The target is a phage tail assembly protein from Francisella, or possibly one domain of it.

Target sequence: MNVEKIELRDEVELLDGKKTKTLELREPTRADLAAVHRVAKTDIAREDAMIIRLSGISQESLDNMPICDNNKVVYALEKMGAFDYDPKS

Starting design, a 94-residue minibinder: MTPEEAYAKLYEEVLPKFIAIAEKYEMSPENFEDIKATLREGFILRVEWGKEQGFSAEEILFRLRRESRLFLERVDIVAKKNHAAAEAANGNNN

Predicted starting complex, target first:
């Protein structure tokens, strides 16, 4: 299973309390996609849920993340196929 | 239409919306330039990656539209939060 490493400008806190500037995203599975769709109803909430599931970042760190860092993380998720861009809407 | 033409057209639609958010919440010049650069770089990266994947111009545009909408939503949230914090610092200290 591949892990994507993203260098952040600002330090973040993980759910286990560890602090880091290198966010690690594991490869998403179909189960991850299903889980975020069950728990979140908007696209922005689904992005947040996926980021947390794949990286273990705290919600507070994600909410306070600079836009430049957030864009790096979202781009990495896009490349990994972590979003469903073509559902039958 | 080419992916580059689609990107340029979408950027022209998105940039004024970003500027409106920046004005609404009195965004600092430093944050404005940082976020503007992030927007432009993000578009360039996604177009280049989409071409590498063999995506059609239409698929690239669909992805850019989605990501730009969410980008603007996040910018609004962050700018609003920063504005509220700045107002608290200028007003009552409690």
């Amino acid at each position: 299973m591949n892990v994507e490493k993203i260098e952040l400008r600002d330090e973040v806190e993980l759910l286990d309390g560890k602090k880091t500037k290198t966010l690690e995203l594991r490869e998403p599975t179909r189960a991850d996609l299903a889980a975020v769709h069950r728990v979140a109803k908007t696209d922005i909430a689904r992005e947040d849920a996926m980021i947390i599931r794949l990286s273990g970042i705290s919600q507070e760190s994600l909410d306070n993340m600079p836009i430049c860092d957030n864009n790096k993380v979202v781009y990495a998720l896009e490349k990994m196929g972590a979003f469903d861009y073509d559902p039958k809407s | 239409m080419t992916p580059e033409e689609a990107y340029a057209k979408l950027y022209e639609e998105v940039l004024p919306k970003f500027i409106a958010i920046a004005e609404k919440y009195e965004m600092s010049p430093e944050n404005f330039e940082d976020i503007k650069a992030t927007l432009r770089e993000g578009f360039i990266l996604r177009v280049e990656w989409g071409k590498e994947q063999g995506f059609s111009a239409e698929e690239i545009l669909f992805r850019l539209r989605r990501e730009s909408r969410l980008f603007l939503e996040r910018v609004d949230i962050v700018a609003k939060k920063n504005h509220a914090a700045a107002e608290a610092a200028n007003g009552n200290n409690n």

The site is mostly helical. It combines an acidic patch (D43, E47 and D48), nonpolar side chains at I44 and I67, and a stretch presenting N71, Y75, E78 and K79, with Y85 nearby. The binder meets it with its second and third helices. All structures and effects described here come from computation, not experiment. Every mutation is in the binder, and each mutant is built on and compared with the baseline, the best design up to that point.

## Mutant 1

L45->F, R66->H, V75->W and K81->H alter four contacts. L45 rests on target Y75 and V75 on target I67, while R66 forms a salt bridge with target E47 and K81 a hydrogen bond with target N64.

The mutant severely underperforms in silico, with no reliable binding geometry. Two bulkier side chains and two lost positive charges could all contribute, but their effects cannot be separated.

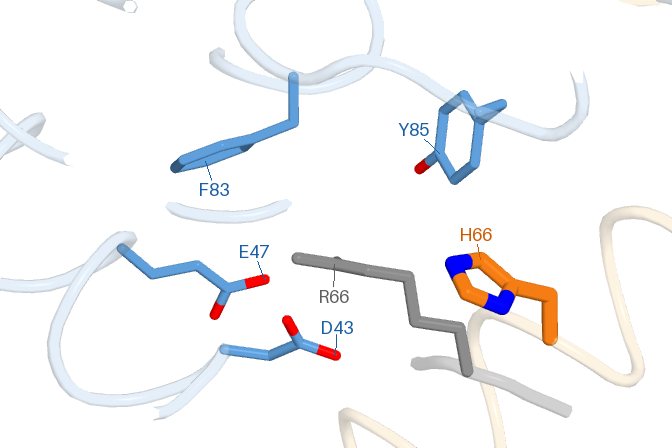
R66->H near target D43, E47 and Y85, with the old side chain gray, the new one orange and target residues blue. Only one of the repeated predictions is pictured each time, with dashes for its possible hydrogen bonds; the text follows the consensus of the predictions, so the two can differ.

## Mutant 2

R46->L, R63->T and R74->F replace three arginines. R46 bonds to target N71 and E78, R63 lies against target Y85, and R74 pairs with target E47 and D48 while hydrogen-bonding to N70.

Predicted affinity decreases sharply, and the model cannot place the binder confidently. Leucine and phenylalanine cannot form salt bridges, so the target's carboxylates are probably left without partners.

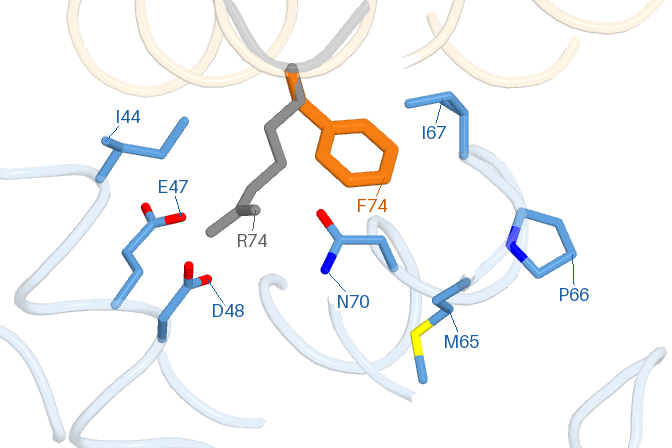
R74->F, overlaid on the baseline's pose, among target I44, E47, D48 and N70.

## Mutant 3

R46->K and R74->K exchange the same salt-bridging arginines for lysines. They come with L70->Q, where leucine covers target D43, I44 and E47, and I77->R, where isoleucine only grazes target I44.

This design is predicted to bind far worse and has no dependable pose. Lysine keeps the charge but lacks arginine's broad array of hydrogen-bond donors, which may matter here, although the other two mutations could also be responsible.

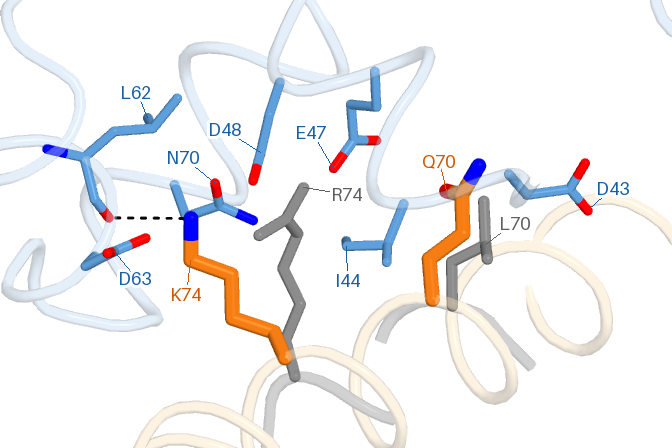
R74->K and L70->Q beside target D43, I44, E47 and D48.

## Mutant 4

The mutations are W49->Q, F62->I and R74->N. W49 leans on target Y75 and K79, F62 contacts target Y85, and R74 reaches into the acidic patch.

The modelled interface deteriorates greatly, leaving the binder's position uncertain. Short, neutral asparagine is unlikely to span target E47 and D48, and two aromatic contacts are removed at the same time.

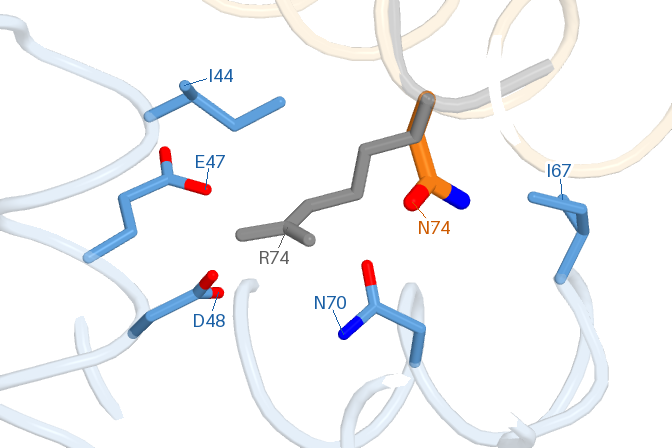
R74->N, superimposed on the baseline's pose, near target E47, D48 and N70.

## Mutant 5

W49->L, F62->H and R66->F act on the tryptophan against target Y75 and K79 and on two neighbors of target Y85. R66 also pairs with target E47.

The mutant outperforms the baseline in silico and replaces it. L49 touches target E78 as well as Y75 and K79, H62 hydrogen-bonds to the backbone of target Y85, and F66 lies on target D43 and Y85. Together, these contacts apparently outweigh the lost salt bridge.

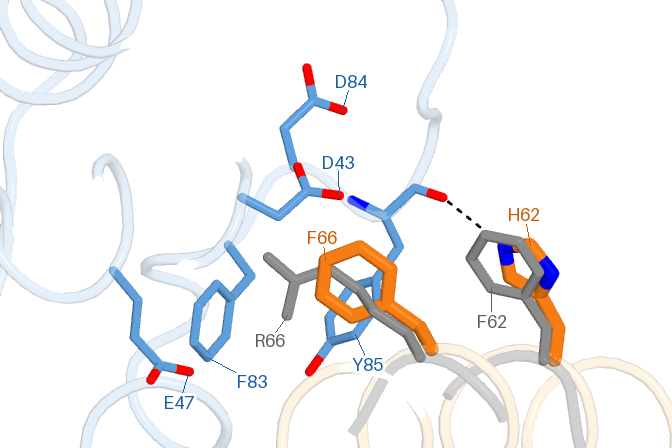
R66->F and F62->H around target D43, E47 and Y85.

## Mutant 6

Next come P16->G, L45->Q and Q53->K. P16, in the first helix, has no lasting target contact. L45 sits on target Y75, and Q53 just brushes target K79.

Predicted affinity increases, and all three mutations are kept. Q45 still meets target Y75, while K53 lies along target K79 and hydrogen-bonds to its backbone. Lysine plausibly suits the exposed carbonyls at the end of this target helix, though removing a helical proline may also help.

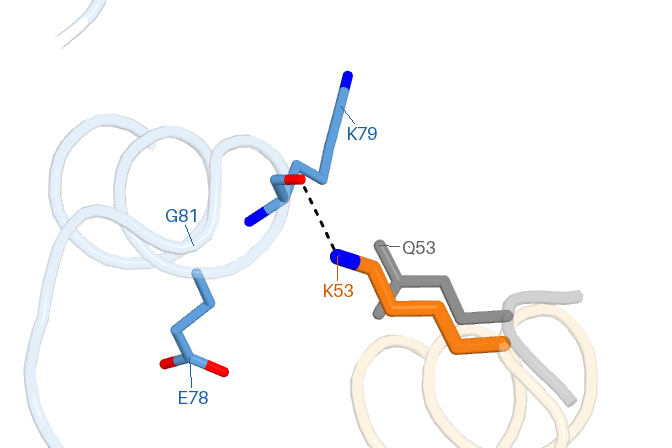
Q53->K next to target E78, K79 and G81.

## Mutant 7

R63->Q, L70->E and F71->W all lie in the third helix. R63 touches target Y85, L70 covers target D43 and E47, and F71 contacts target I67.

Binding is predicted to be much weaker, and no convincing complex emerges. Glutamate would face two like charges, and tryptophan may crowd target I67.

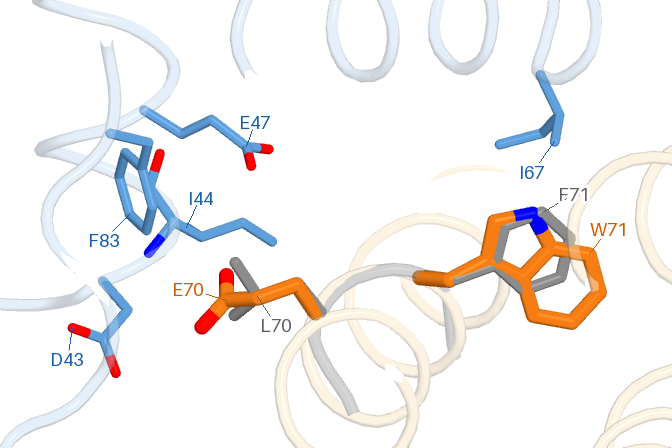
L70->E and F71->W, mapped onto the baseline's pose, near target D43, E47 and I67.

## Mutant 8

E12->Q, E59->Q and E87->L change glutamates with no persistent target contact. V78->Q changes a valine that now scarcely reaches target I67.

The design is predicted to bind more tightly and becomes the baseline. Q78 packs against target I67 and hydrogen-bonds to the backbone of target M65, and K53 gains a bond to the backbone of target E78. Glutamine's reach is one likely benefit, but shedding three negative charges may also favor approach to an acidic site.

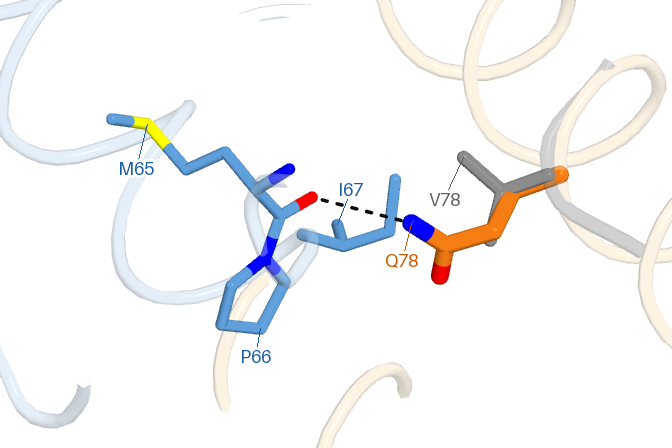
V78->Q beside target M65, P66 and I67.

## Mutant 9

L49->W, F66->E and E73->W replace residues that contact, respectively, target Y75, E78 and K79, target D43, and target I44.

The mutant underperforms in silico. W49 misses target E78, K53 loses its backbone bond to that residue, and W73 gains no new partner. E66 sits close to target D43, where repulsion probably adds to the cost.

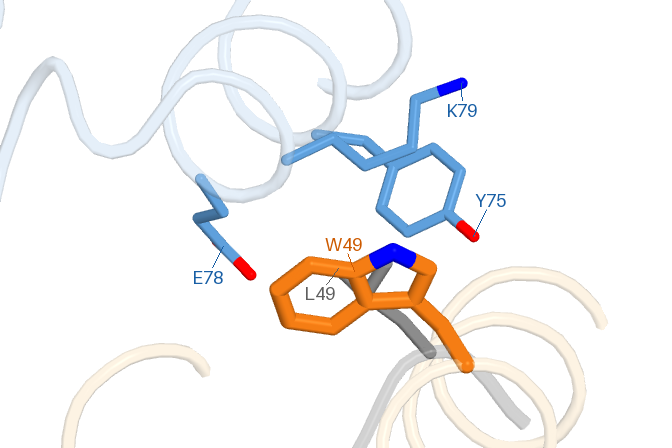
L49->W against target Y75, E78 and K79.

## Mutant 10

L49->W is now combined with S28->P, in a loop that makes no regular target contact, and Q45->D. Both Q45 and L49 rest on target Y75.

Predicted affinity falls steeply. D45 makes a backbone hydrogen bond with target Y75, but W49 retains only target K79. Binder T38 loses target I67 and K53 again loses its backbone bond, suggesting that the second helix has shifted.

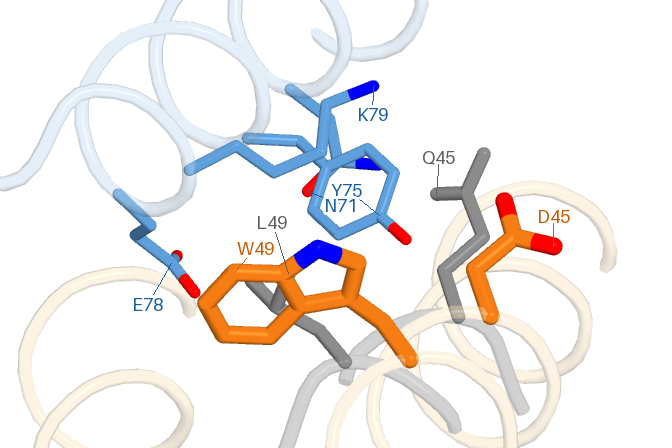
L49->W and Q45->D near target Y75, E78 and K79.

## Mutant 11

This mutant carries I35->D, F66->K, E67->K and Q78->V. I35 and Q78 flank target I67, with Q78 also bonding to target M65. F66 touches target D43, and E67 lies near the like charges of target E47 and E78.

It is predicted to bind worse, even though K67 forms salt bridges with both glutamates. V78 gives up the backbone bond, and D35 puts a charge against nonpolar target I67. These costs may mask any benefit from the new ion pairs.

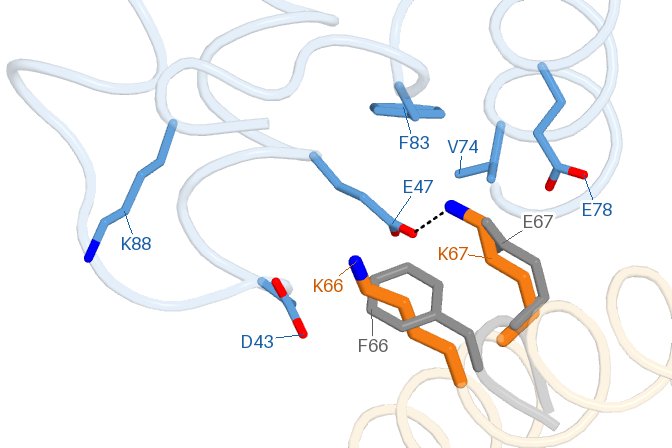
E67->K and F66->K among target D43, E47 and E78.

## Mutant 12

L49->V, R74->N and K81->G shorten three side chains. L49 spans target Y75, E78 and K79, R74 binds target E47, D48 and N70, and K81 bonds to target N64.

The design fares far worse in silico, without a credible pose. Every replacement of R74 has ended this way, which suggests an anchoring role, although it is never mutated alone.

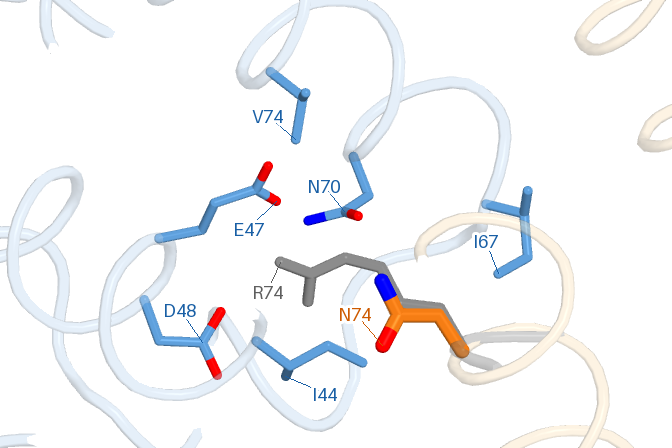
R74->N, overlaid on the baseline's pose, facing target E47, D48 and N70.

## Mutant 13

The mutations I35->L, L49->F and E73->R affect contacts with target I67, the target surface from Y75 to K79, and target I44, respectively.

The modelled interface deteriorates markedly. L35 and R73 keep their predecessors' partners, but F49 touches only target K79. Binder R46 and K53 lose their hydrogen bonds to target N71 and E78, so an aromatic ring at 49 may seat the helix less well than leucine.

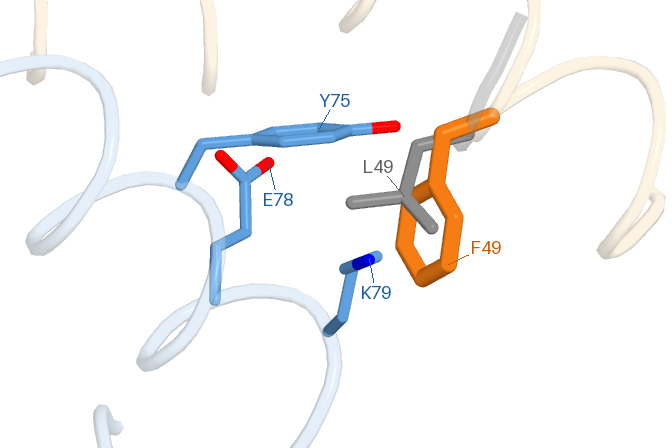
L49->F beside target Y75, E78 and K79.

## Mutant 14

K53->Q, L70->V and K81->N are introduced together. In the baseline, K53 bonds to the backbone of target E78 and pairs with target D84, L70 covers target D43 and E47, and K81 bonds to target N64.

Much weaker binding is predicted. V70 keeps both contacts and adds target I44, but Q53 makes only glancing contact and N81 nothing consistent. The lost lysine bonds offer the likeliest explanation.

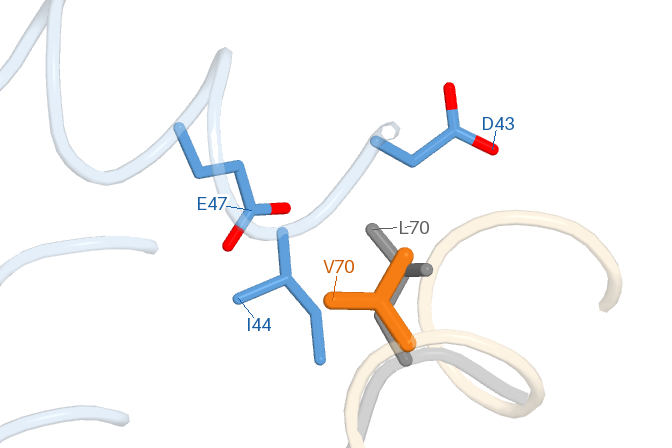
L70->V against target D43, I44 and E47.

## Mutant 15

L49->W and K53->S change two residues that contact target E78. They accompany E67->Q, near target E47 and E78, and F71->E, where the ring meets target I67.

This mutant underperforms by a wide margin in silico. Q67 hydrogen-bonds to target Y85 and E71 to target N71, but S53 disengages, W49 keeps only target K79, and position 71 leaves target I67. The new polar bonds evidently do not compensate.

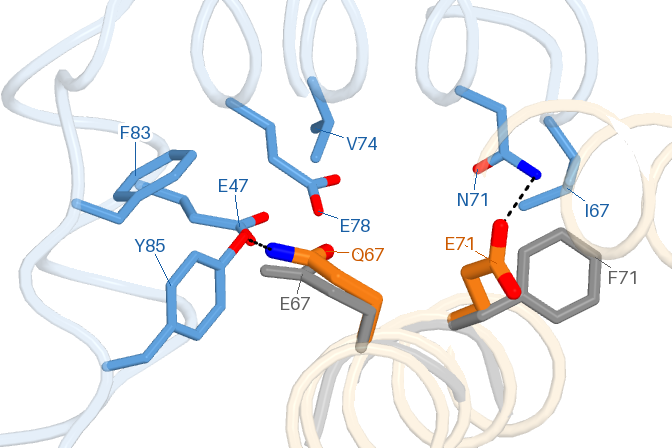
E67->Q and F71->E near target E47, I67, N71 and Y85.

## Mutant 16

L49->H, K53->E, R63->Y and E67->L are combined. L49, K53 and E67 all contact target E78, while K53 and R63 form salt bridges with target D84.

Predicted affinity decreases greatly. Y63 hydrogen-bonds to target E78 and L67 lies against it, but H49 touches only target K79 and E53 has no stable partner. Losing both salt bridges to target D84 probably outweighs relieving the repulsion at position 67.

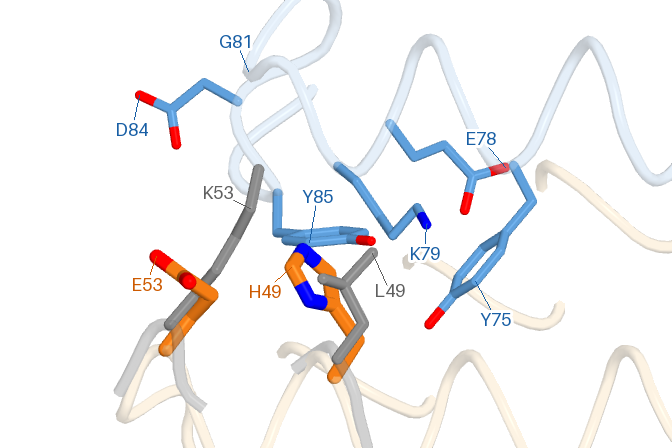
L49->H and K53->E near target E78, K79 and D84.

## Mutant 17

I35->F, R46->M and L49->M all fall in the second helix. I35 rests on target I67, R46 bonds to target N71 and E78, and L49 contacts target Y75, E78 and K79.

The design is predicted to bind far more weakly, and its placement is unresolved. Methionine cannot reproduce the polar bonds of R46, a plausible cause given that the other mutants lacking this arginine also lose their pose.

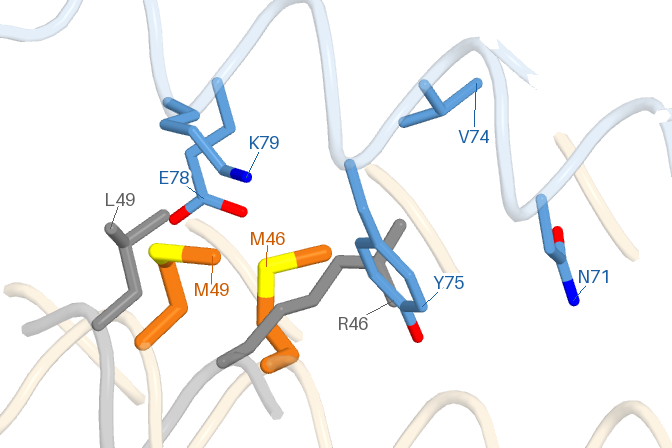
L49->M and R46->M around target N71, Y75, E78 and K79.

## What the target asks of a binder

The best design is mutant 8, which includes the mutations of mutants 5 and 6. It has a confidently modelled interface and is predicted to bind far better than the starting design.

Final sequence: MTPEEAYAKLYQEVLGKFIAIAEKYEMSPENFEDIKATLREGFIQRVELGKEKGFSAEQILHRLRFESRLFLERVDIQAKKNHAAALAANGNNN

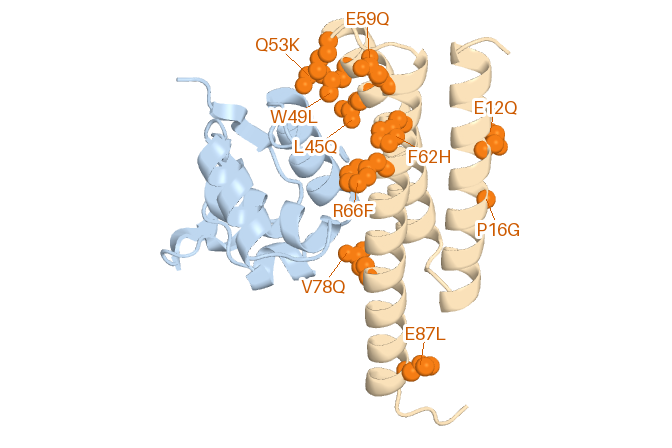
The whole final complex, with the target pale blue, the binder pale orange and side chains that differ from the start as orange spheres.

Because mutations always come in groups, preferences at single positions remain inferences. The predictions most consistently favor two binder arginines: R74 for target E47, D48 and N70, and R46 for target N71 and E78. They also favor long polar side chains at the edges, with K53 reaching target E78 and D84, Q78 the backbone of target M65, and K81 target N64. Between these, they favor nonpolar packing by L49 on target Y75, E78 and K79, by L70 and F66 over the acidic patch, and by I35, F71 and V75 around target I67.

The predictions argue against replacing either arginine, even with lysine, against aromatic residues at 49, and against shortening the lysines at 53 and 81. New negative charges beside target D43, E47 or I67 also appear unfavorable. Binder E67 remains close to like charges, but no mutant that changes it improves predicted binding, so the best side chain there is unsettled.